# Reading the interface of a minibinder against a polymerase nucleotidyl transferase domain-containing protein

The surface that the binder covers on this polymerase nucleotidyl transferase domain-containing protein is mostly helical, with a short piece of strand and some loop residues. It presents a mixture of aromatic, small and charged side chains.

Target sequence: MRRTQAIGLLAKSKPILAARFGVTELALFGSTARDAARENSDVDVLVSFDGPATSARYFGVQFYLEDPLGCAVDLVTDKALRPELRPVIESAAVRV

The binder is a 64-residue miniprotein with three helices.

Starting sequence: MSEEKKAKFRRYAEAARRYLRAGGRDPEARAAFKSAFERLEREGDEEEKEIYERIAIEIAKEVQ

Predicted complex (target, then binder):
């Protein structure tokens, strides 16, 4: 998926995710963010919530995004980032 | 809890376990879990949603 297409779809989805699941931050990262993804690559998405990252919130966001994106979504929560990877991922992430 | 609800939870737990043990990389397990999750979210009452949350937590502990 192209970087600009993914950014547009995530930006359109963010208000819905905020209302339904309490999403506060949504960002694209990984190969799609670098515009280096292959056609059927998973899309890497970073998410933060206004409260606990319950499984209902986590999987609700993940599965919701797969419909508009048309591919599998690898959803990573802010709390699940390994500390040594956090500076690299957050500096490269495209926040929507 | 009815036998229908118990069967629904067993199917959900099986699908969740397969998906989480594969680290999300098994397409068939992903599809099965997505379908079960979405059905419970659409059709489940508050009791059902609390139970599936506990099931998901227990399986995640197993897989770590």
């Amino acid at each position: 998926m192209r970087r600009t297409q993914a950014i547009g779809l995530l930006a359109k989805s963010k208000p819905i995710l905020a209302a339904r699941f309490g999403v506060t931050e949504l960002a694209l990262f990984g190969s799609t963010a670098r515009d280096a993804a292959r056609e059927n690559s998973d899309v890497d998405v970073l998410v933060s919530f206004d409260g606990p990252a319950t499984s209902a919130r986590y999987f609700g966001v993940q599965f919701y995004l797969e419909d508009p994106l048309g591919c599998a979504v690898d959803l990573v929560t802010d709390k699940a980032l390994r500390p040594e990877l956090r500076p690299v991922i957050e500096s490269a992430a495209v926040r929507v | 809890m009815s036998e229908e609800k118990k069967a629904k939870f067993r199917r959900y737990a099986e699908a969740a376990r397969r998906y989480l043990r594969a680290g999300g990389r098994d397409p068939e397990a992903r599809a099965a879990f997505k379908s079960a999750f979405e059905r419970l979210e659409r059709e489940g009452d508050e009791e059902e949603k609390e139970i599936y949350e506990r099931i998901a937590i227990e399986i995640a502990k197993e897989v770590q």

All structures described here, and every gain, loss or tie, come from computation and not from measurement. Each variant is made from the parent sequence, meaning the best design up to that point, and is compared with it.

## 1. E53D

What happens when E53D shortens an acidic side chain in the binder's helix 3?

Result: Predicted binding is essentially unchanged, and the edit is not kept. The charge is preserved, but neither sequence can be placed reliably on the target, so there are no contacts to compare.

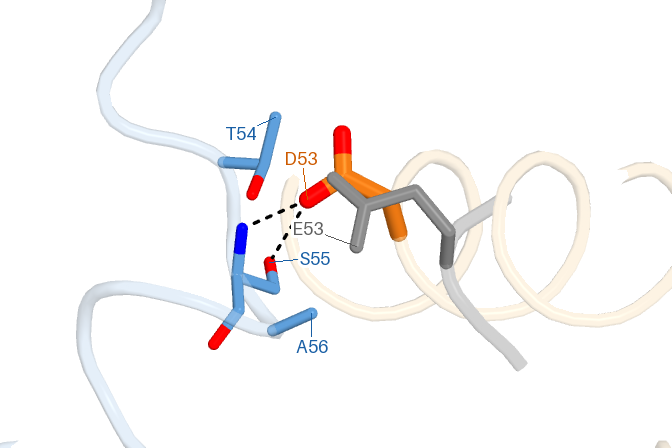
E53D is shown near target T54, S55 and A56, with the old side chain in gray, the new one in orange and target residues in blue. Here and below, any dashes link polar atoms that lie close in one sampled model; the description keeps to bonds found in a majority of the models.

## 2. L20K

How does the binder fare when L20K exchanges a hydrophobic residue in helix 1 for a positively charged one?

Result: The variant ranks worse, so L20 stays. With the binding position uncertain both before and after the edit, contacts cannot explain the drop.

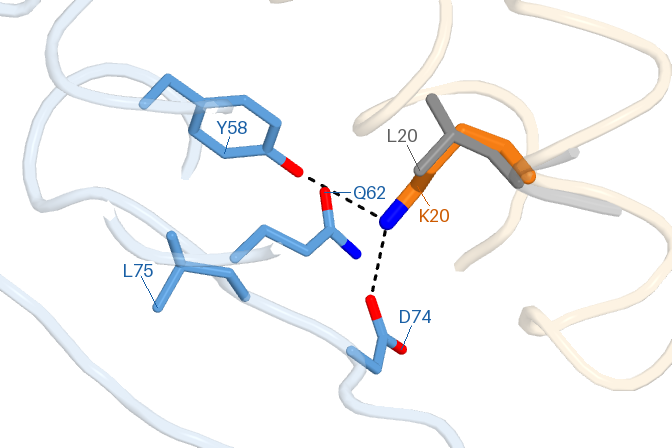
L20K appears with target Y58, Q62, D74 and L75, the old binder overlaid on the new pose.

## 3. I57F

What is the effect of I57F, which puts an aromatic ring in the binder's helix 3?

Result: The variant ranks about the same and is set aside. The larger hydrophobic side chain leaves the binder still without a well-defined place on the target.

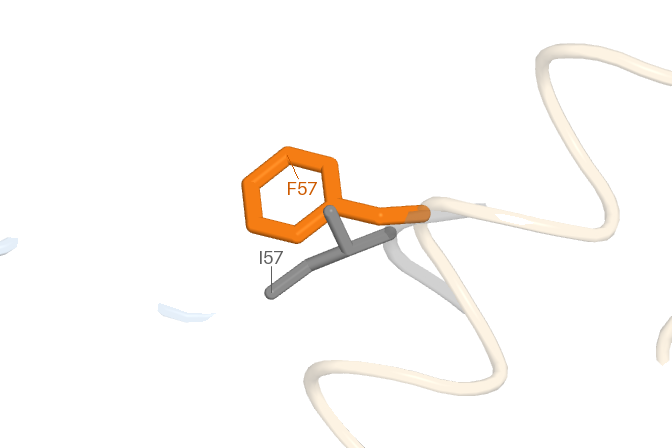
I57F is shown with no target residue close enough to draw.

## 4. R30M, F33M and K34G

R30M, F33M and K34G remove two positive charges and a ring from the binder's helix 2. How does the combination rank?

Result: It is expected to be a weaker binder, and the starting design remains the parent sequence. Neither has a dependable docked model. Glycine tends to loosen helices, which may contribute, but the three edits cannot be judged separately.

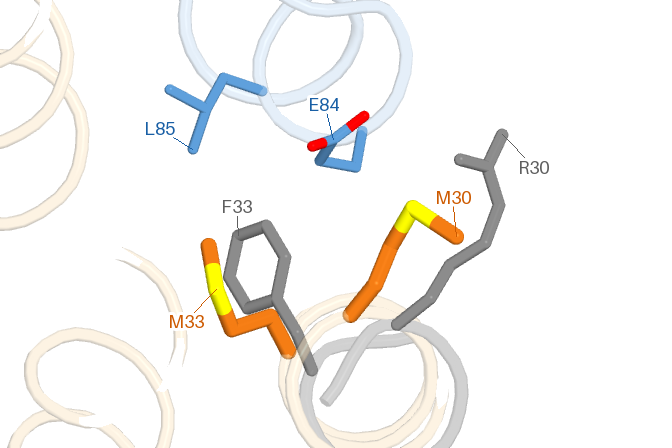
R30M and F33M appear with target E84 and L85, the old binder overlaid on the new pose.

## 5. A16L

What follows when A16L enlarges a small nonpolar side chain in the binder's helix 1?

Result: Predicted affinity increases, and this variant becomes the parent sequence. The alanine version has no settled orientation, whereas the leucine version takes up a defined one, with L16 resting against target F59. Leucine probably reaches an aromatic surface that a lone methyl group cannot, helping to hold the binder in place.

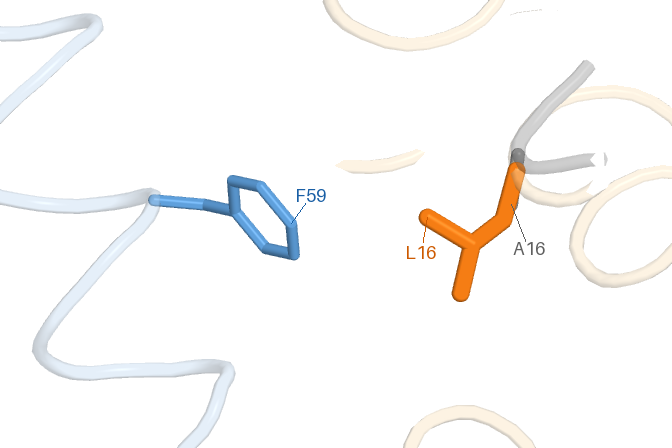
A16L is shown beside target F59.

## 6. F37D

How does F37D, which replaces a ring in the binder's helix 2 with a short acid, affect the complex?

Result: The edit is predicted to destabilize the complex greatly and is dropped. In the parent sequence, F37 lies against target A56, F59, G60 and F63, where two small residues leave room beside two rings. With aspartate, the defined binding position is lost. A carboxylate would cover little of this nonpolar patch and is probably costly to bury there.

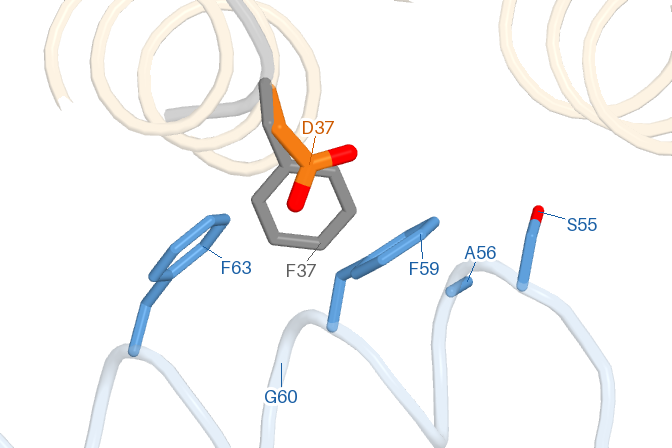
F37D is overlaid on the earlier pose, with target S55, A56, F59, G60 and F63.

## 7. Y12W, R30F and F33M

What comes of combining Y12W in the binder's helix 1 with R30F and F33M in helix 2?

Result: The variant ranks far worse, and none of its edits is kept. Beforehand, binder Y12 only grazes target S55, binder R30 forms a salt bridge with target E66, and binder F33 sits against target F59 and F63. Afterward, the binder cannot be placed with confidence. Losing both a charge pair and an aromatic contact is a plausible cause, though the bulkier tryptophan could also matter.

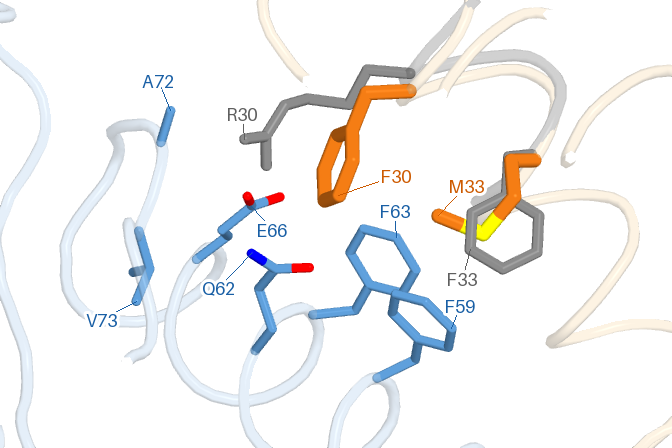
R30F and F33M are overlaid on the earlier pose, with target residues including F59, F63 and E66.

## 8. K34M, F37K and E53H

Where does a binder rank with K34M and F37K in helix 2 and E53H in helix 3?

Result: Predicted binding is sharply reduced, so the parent sequence stands. There, binder K34 leans on target F63 and pairs with target D67, binder F37 covers the nonpolar patch, and binder E53 hydrogen-bonds to target S55. The variant has no reliable binding position. As in F37D, a charge replaces the ring at position 37, but the other two edits may share the blame.

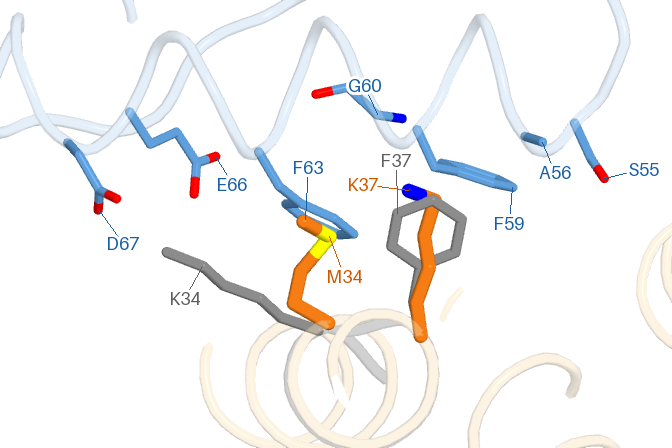
F37K and K34M are overlaid on the earlier pose, with target residues including F59, G60, F63 and D67.

## 9. E38K

What does reversing a charge in the binder's helix 2 with E38K do?

Result: Predicted affinity increases greatly, and E38K joins A16L in the parent sequence. The glutamate makes no lasting contact with the target, while the lysine forms a salt bridge with target D67. Binder R30 also gains a hydrogen bond to the backbone of target V73. The reversal probably turns repulsion from this acidic part of the target into attraction.

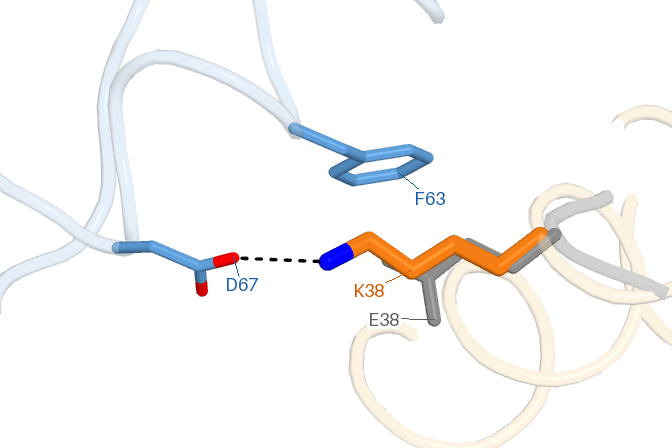
E38K is shown with target F63 and D67.

## 10. K5E, L40M and G44A

How does the binder respond to K5E in helix 1, L40M in helix 2 and G44A in a loop?

Result: The variant ranks better, and all three edits pass into the parent sequence. None of these positions touches the target consistently, before or after, so contacts do not account for the gain. An effect on the binder's own fold or charge is possible, but no single edit can be credited.

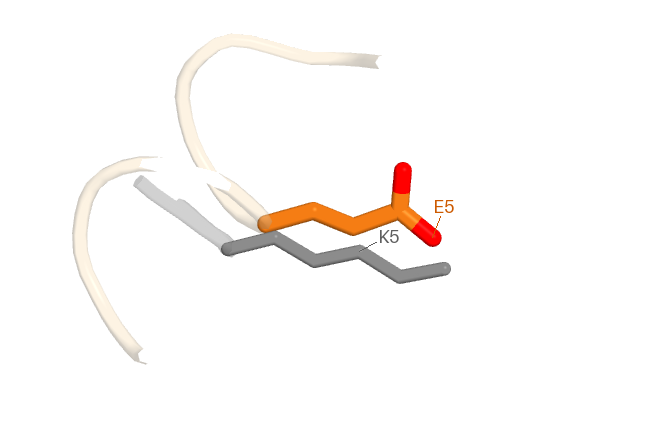
K5E is shown with no target residue within drawing range.

## 11. E53L

What happens when E53L swaps an acid in the binder's helix 3 for a hydrophobic residue?

Result: This is expected to be a much weaker binder, so E53 is retained. The glutamate fits against target T54 and S55 and hydrogen-bonds to both the backbone and the side chain of that serine. Leucine only brushes the two residues, and its side chain cannot form hydrogen bonds. That loss seems to outweigh a new contact between binder K38 and target F63. The earlier tie for E53D is a different case, since it keeps the acid and involves a binder with no settled position.

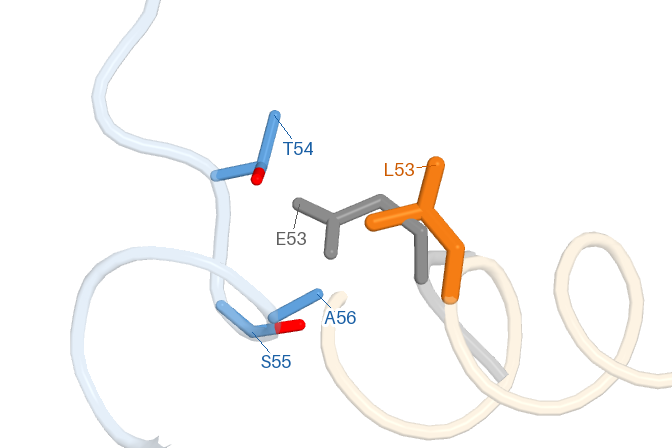
E53L is shown with target T54, S55 and A56.

## 12. E41D

E41D shortens an acidic side chain in the binder's helix 2 by one carbon. How does it compare?

Result: Predicted affinity decreases, and E41 stays. Both glutamate and aspartate form a salt bridge with target R20, so the contacts offer no clear explanation. The longer side chain may reach the arginine with better geometry, and glutamate is also generally more favorable in a helix.

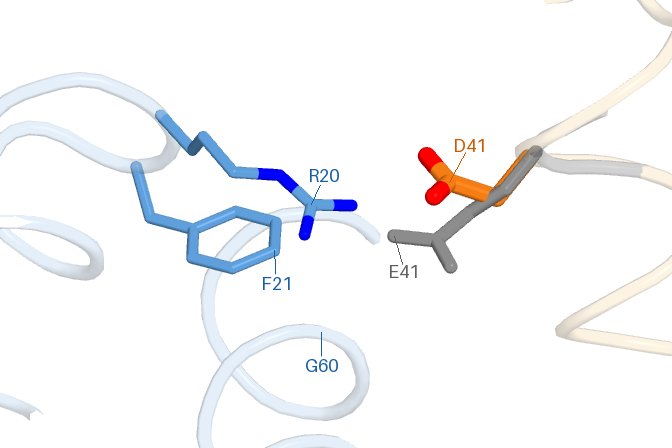
E41D is shown with target R20, F21 and G60.

## 13. K6L

What is the outcome of K6L, which trades a charge in the binder's helix 1 for a nonpolar group?

Result: Predicted binding is about unchanged, and the parent sequence stays as it is. Neither residue at position 6 engages the target steadily. Elsewhere, binder R30 comes to rest against target A72, without an evident benefit.

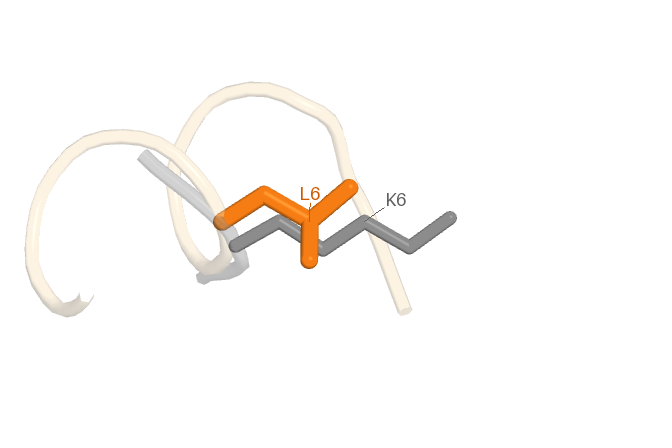
K6L is shown with no target residue near enough to include.

## 14. K34N

How does the complex fare when K34N places a shorter, neutral side chain in the binder's helix 2?

Result: The edit is predicted to destabilize the complex and is not carried forward. In the current parent sequence, K34 lies along target F63 and forms salt bridges with target E66 and D67. Asparagine still meets the ring but loses both charge pairs, suggesting that lysine's positive tip contributes beyond simple packing.

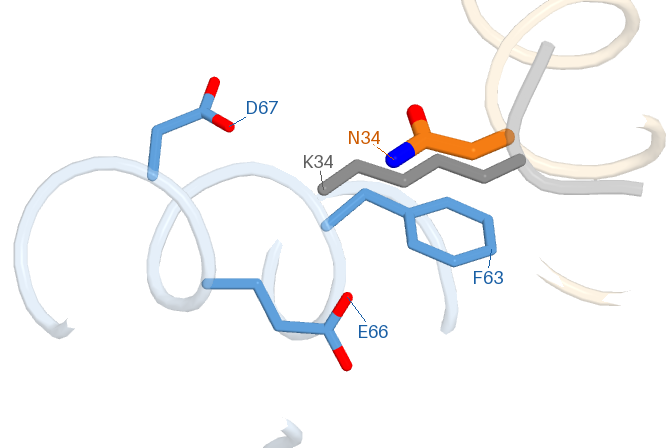
K34N is shown with target F63, E66 and D67.

## 15. A56Y

What does A56Y, a change from small to aromatic in the binder's helix 3, do to the ranking?

Result: The variant ranks about level with the parent sequence, which keeps its alanine. Binder A56 makes only glancing contact with target S55, whereas tyrosine presses against target S55 and F59. Meanwhile, binder E53 loses its packing against that serine, so the gain and the loss may cancel.

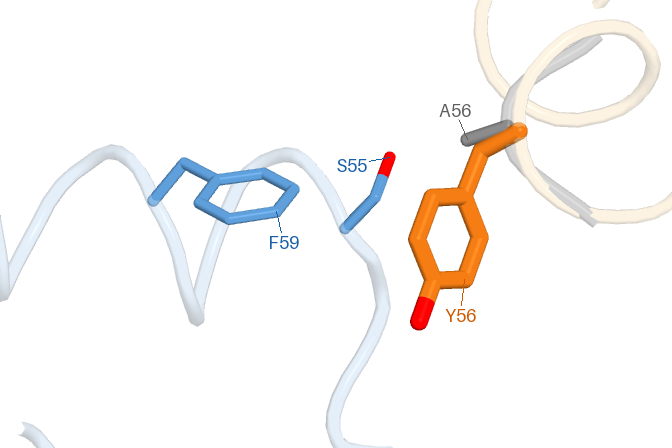
The binder's A56Y edit is shown with target S55 and F59.

## 16. F33H, F37E and E53M

What follows from making F33H and F37E in the binder's helix 2 together with E53M in helix 3?

Result: Predicted affinity decreases steeply, and the edits are discarded. They replace both phenylalanines that meet target F59 and F63, along with the carboxylate that bonds to target S55, and the binder no longer docks convincingly. Polar groups at the nonpolar patch and a nonpolar group at the polar site are all plausible mismatches, although their shares cannot be separated.

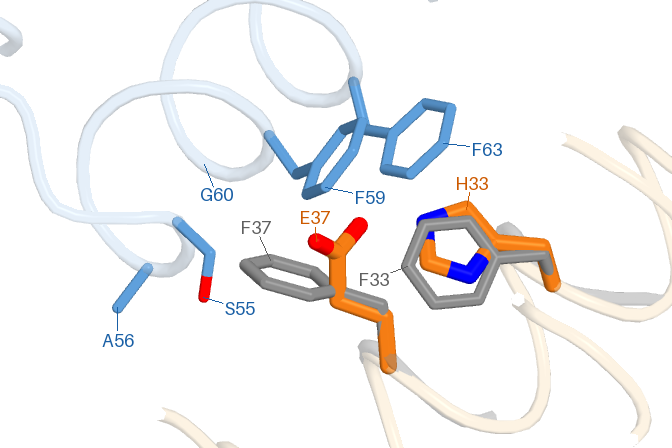
F37E and F33H are overlaid on the earlier pose, with target S55, A56, F59, G60 and F63.

## 17. I51V

How does trimming one carbon from a side chain in the binder's helix 3 with I51V affect the design?

Result: The ranking is essentially unchanged, and I51 remains. Neither isoleucine nor valine makes a persistent contact with the target, which fits the tolerance for this conservative edit.

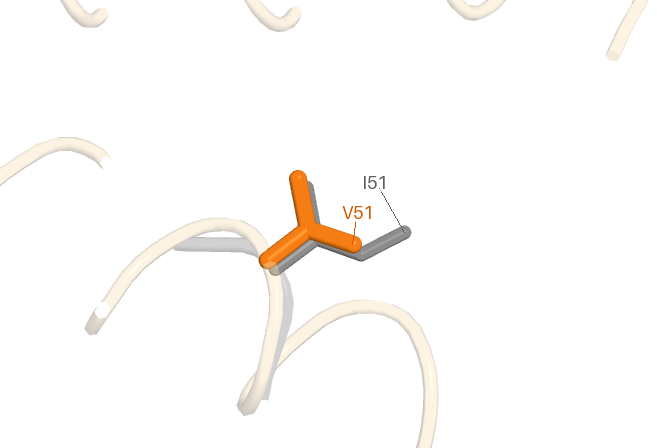
I51V is shown with no target residue close enough to appear.

## 18. F33V

What happens when F33V replaces a ring in the binder's helix 2 with a small, branched hydrophobic group?

Result: Predicted binding is greatly reduced, so F33 is kept. Valine still touches target F59 and F63, as phenylalanine does, so the contact partners alone do not explain the drop. Valine probably covers less of the two rings, and it also lacks aromatic interactions and is less suited to a helix.

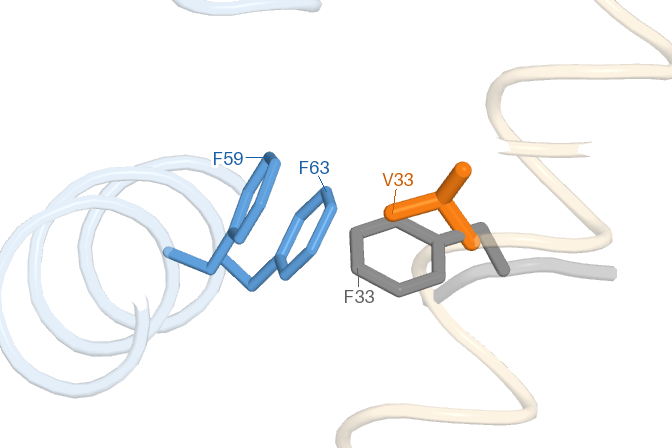
F33V is shown with target F59 and F63.

## The best design and what the target wants

The best design overall is variant 10, which carries K5E, A16L, E38K, L40M and G44A. It ranks far better than the starting design, and its interface is predicted with confidence.

Final sequence: MSEEEKAKFRRYAEALRRYLRAGGRDPEARAAFKSAFKRMEREADEEEKEIYERIAIEIAKEVQ

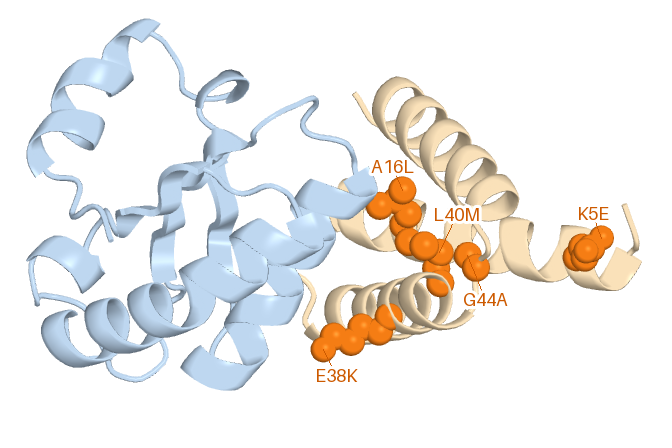
The whole final complex is shown with the target in pale blue, the binder in pale orange and side chains that differ from the start as orange spheres.

The predictions favor a hydrophobic center built around target F59 and F63. Binder F33 and F37 meet both rings, and leucine is preferred to alanine at binder position 16, beside target F59. Binder Y19 also lies against target F59 and hydrogen-bonds to target Q62, although no variant tests it.

Around that center, the models favor long side chains of complementary charge. Lysines at binder positions 34 and 38 suit the acidic stretch formed by target E66 and D67. Binder R30 reaches target E66 and the backbone of target V73, but is never edited alone. Glutamate is preferred to aspartate at binder position 41, opposite target R20, and to leucine at binder position 53, where it accepts hydrogen bonds from target S55.

The predictions argue against a charge at binder position 37, a small branched residue at 33, an acid at 38, a short neutral side chain at 34 and a nonpolar one at 53. Extra bulk at binder position 56 brings no clear gain. Overall, they favor a binder that covers the target's aromatic patch closely while keeping the surrounding salt bridges and hydrogen bonds intact.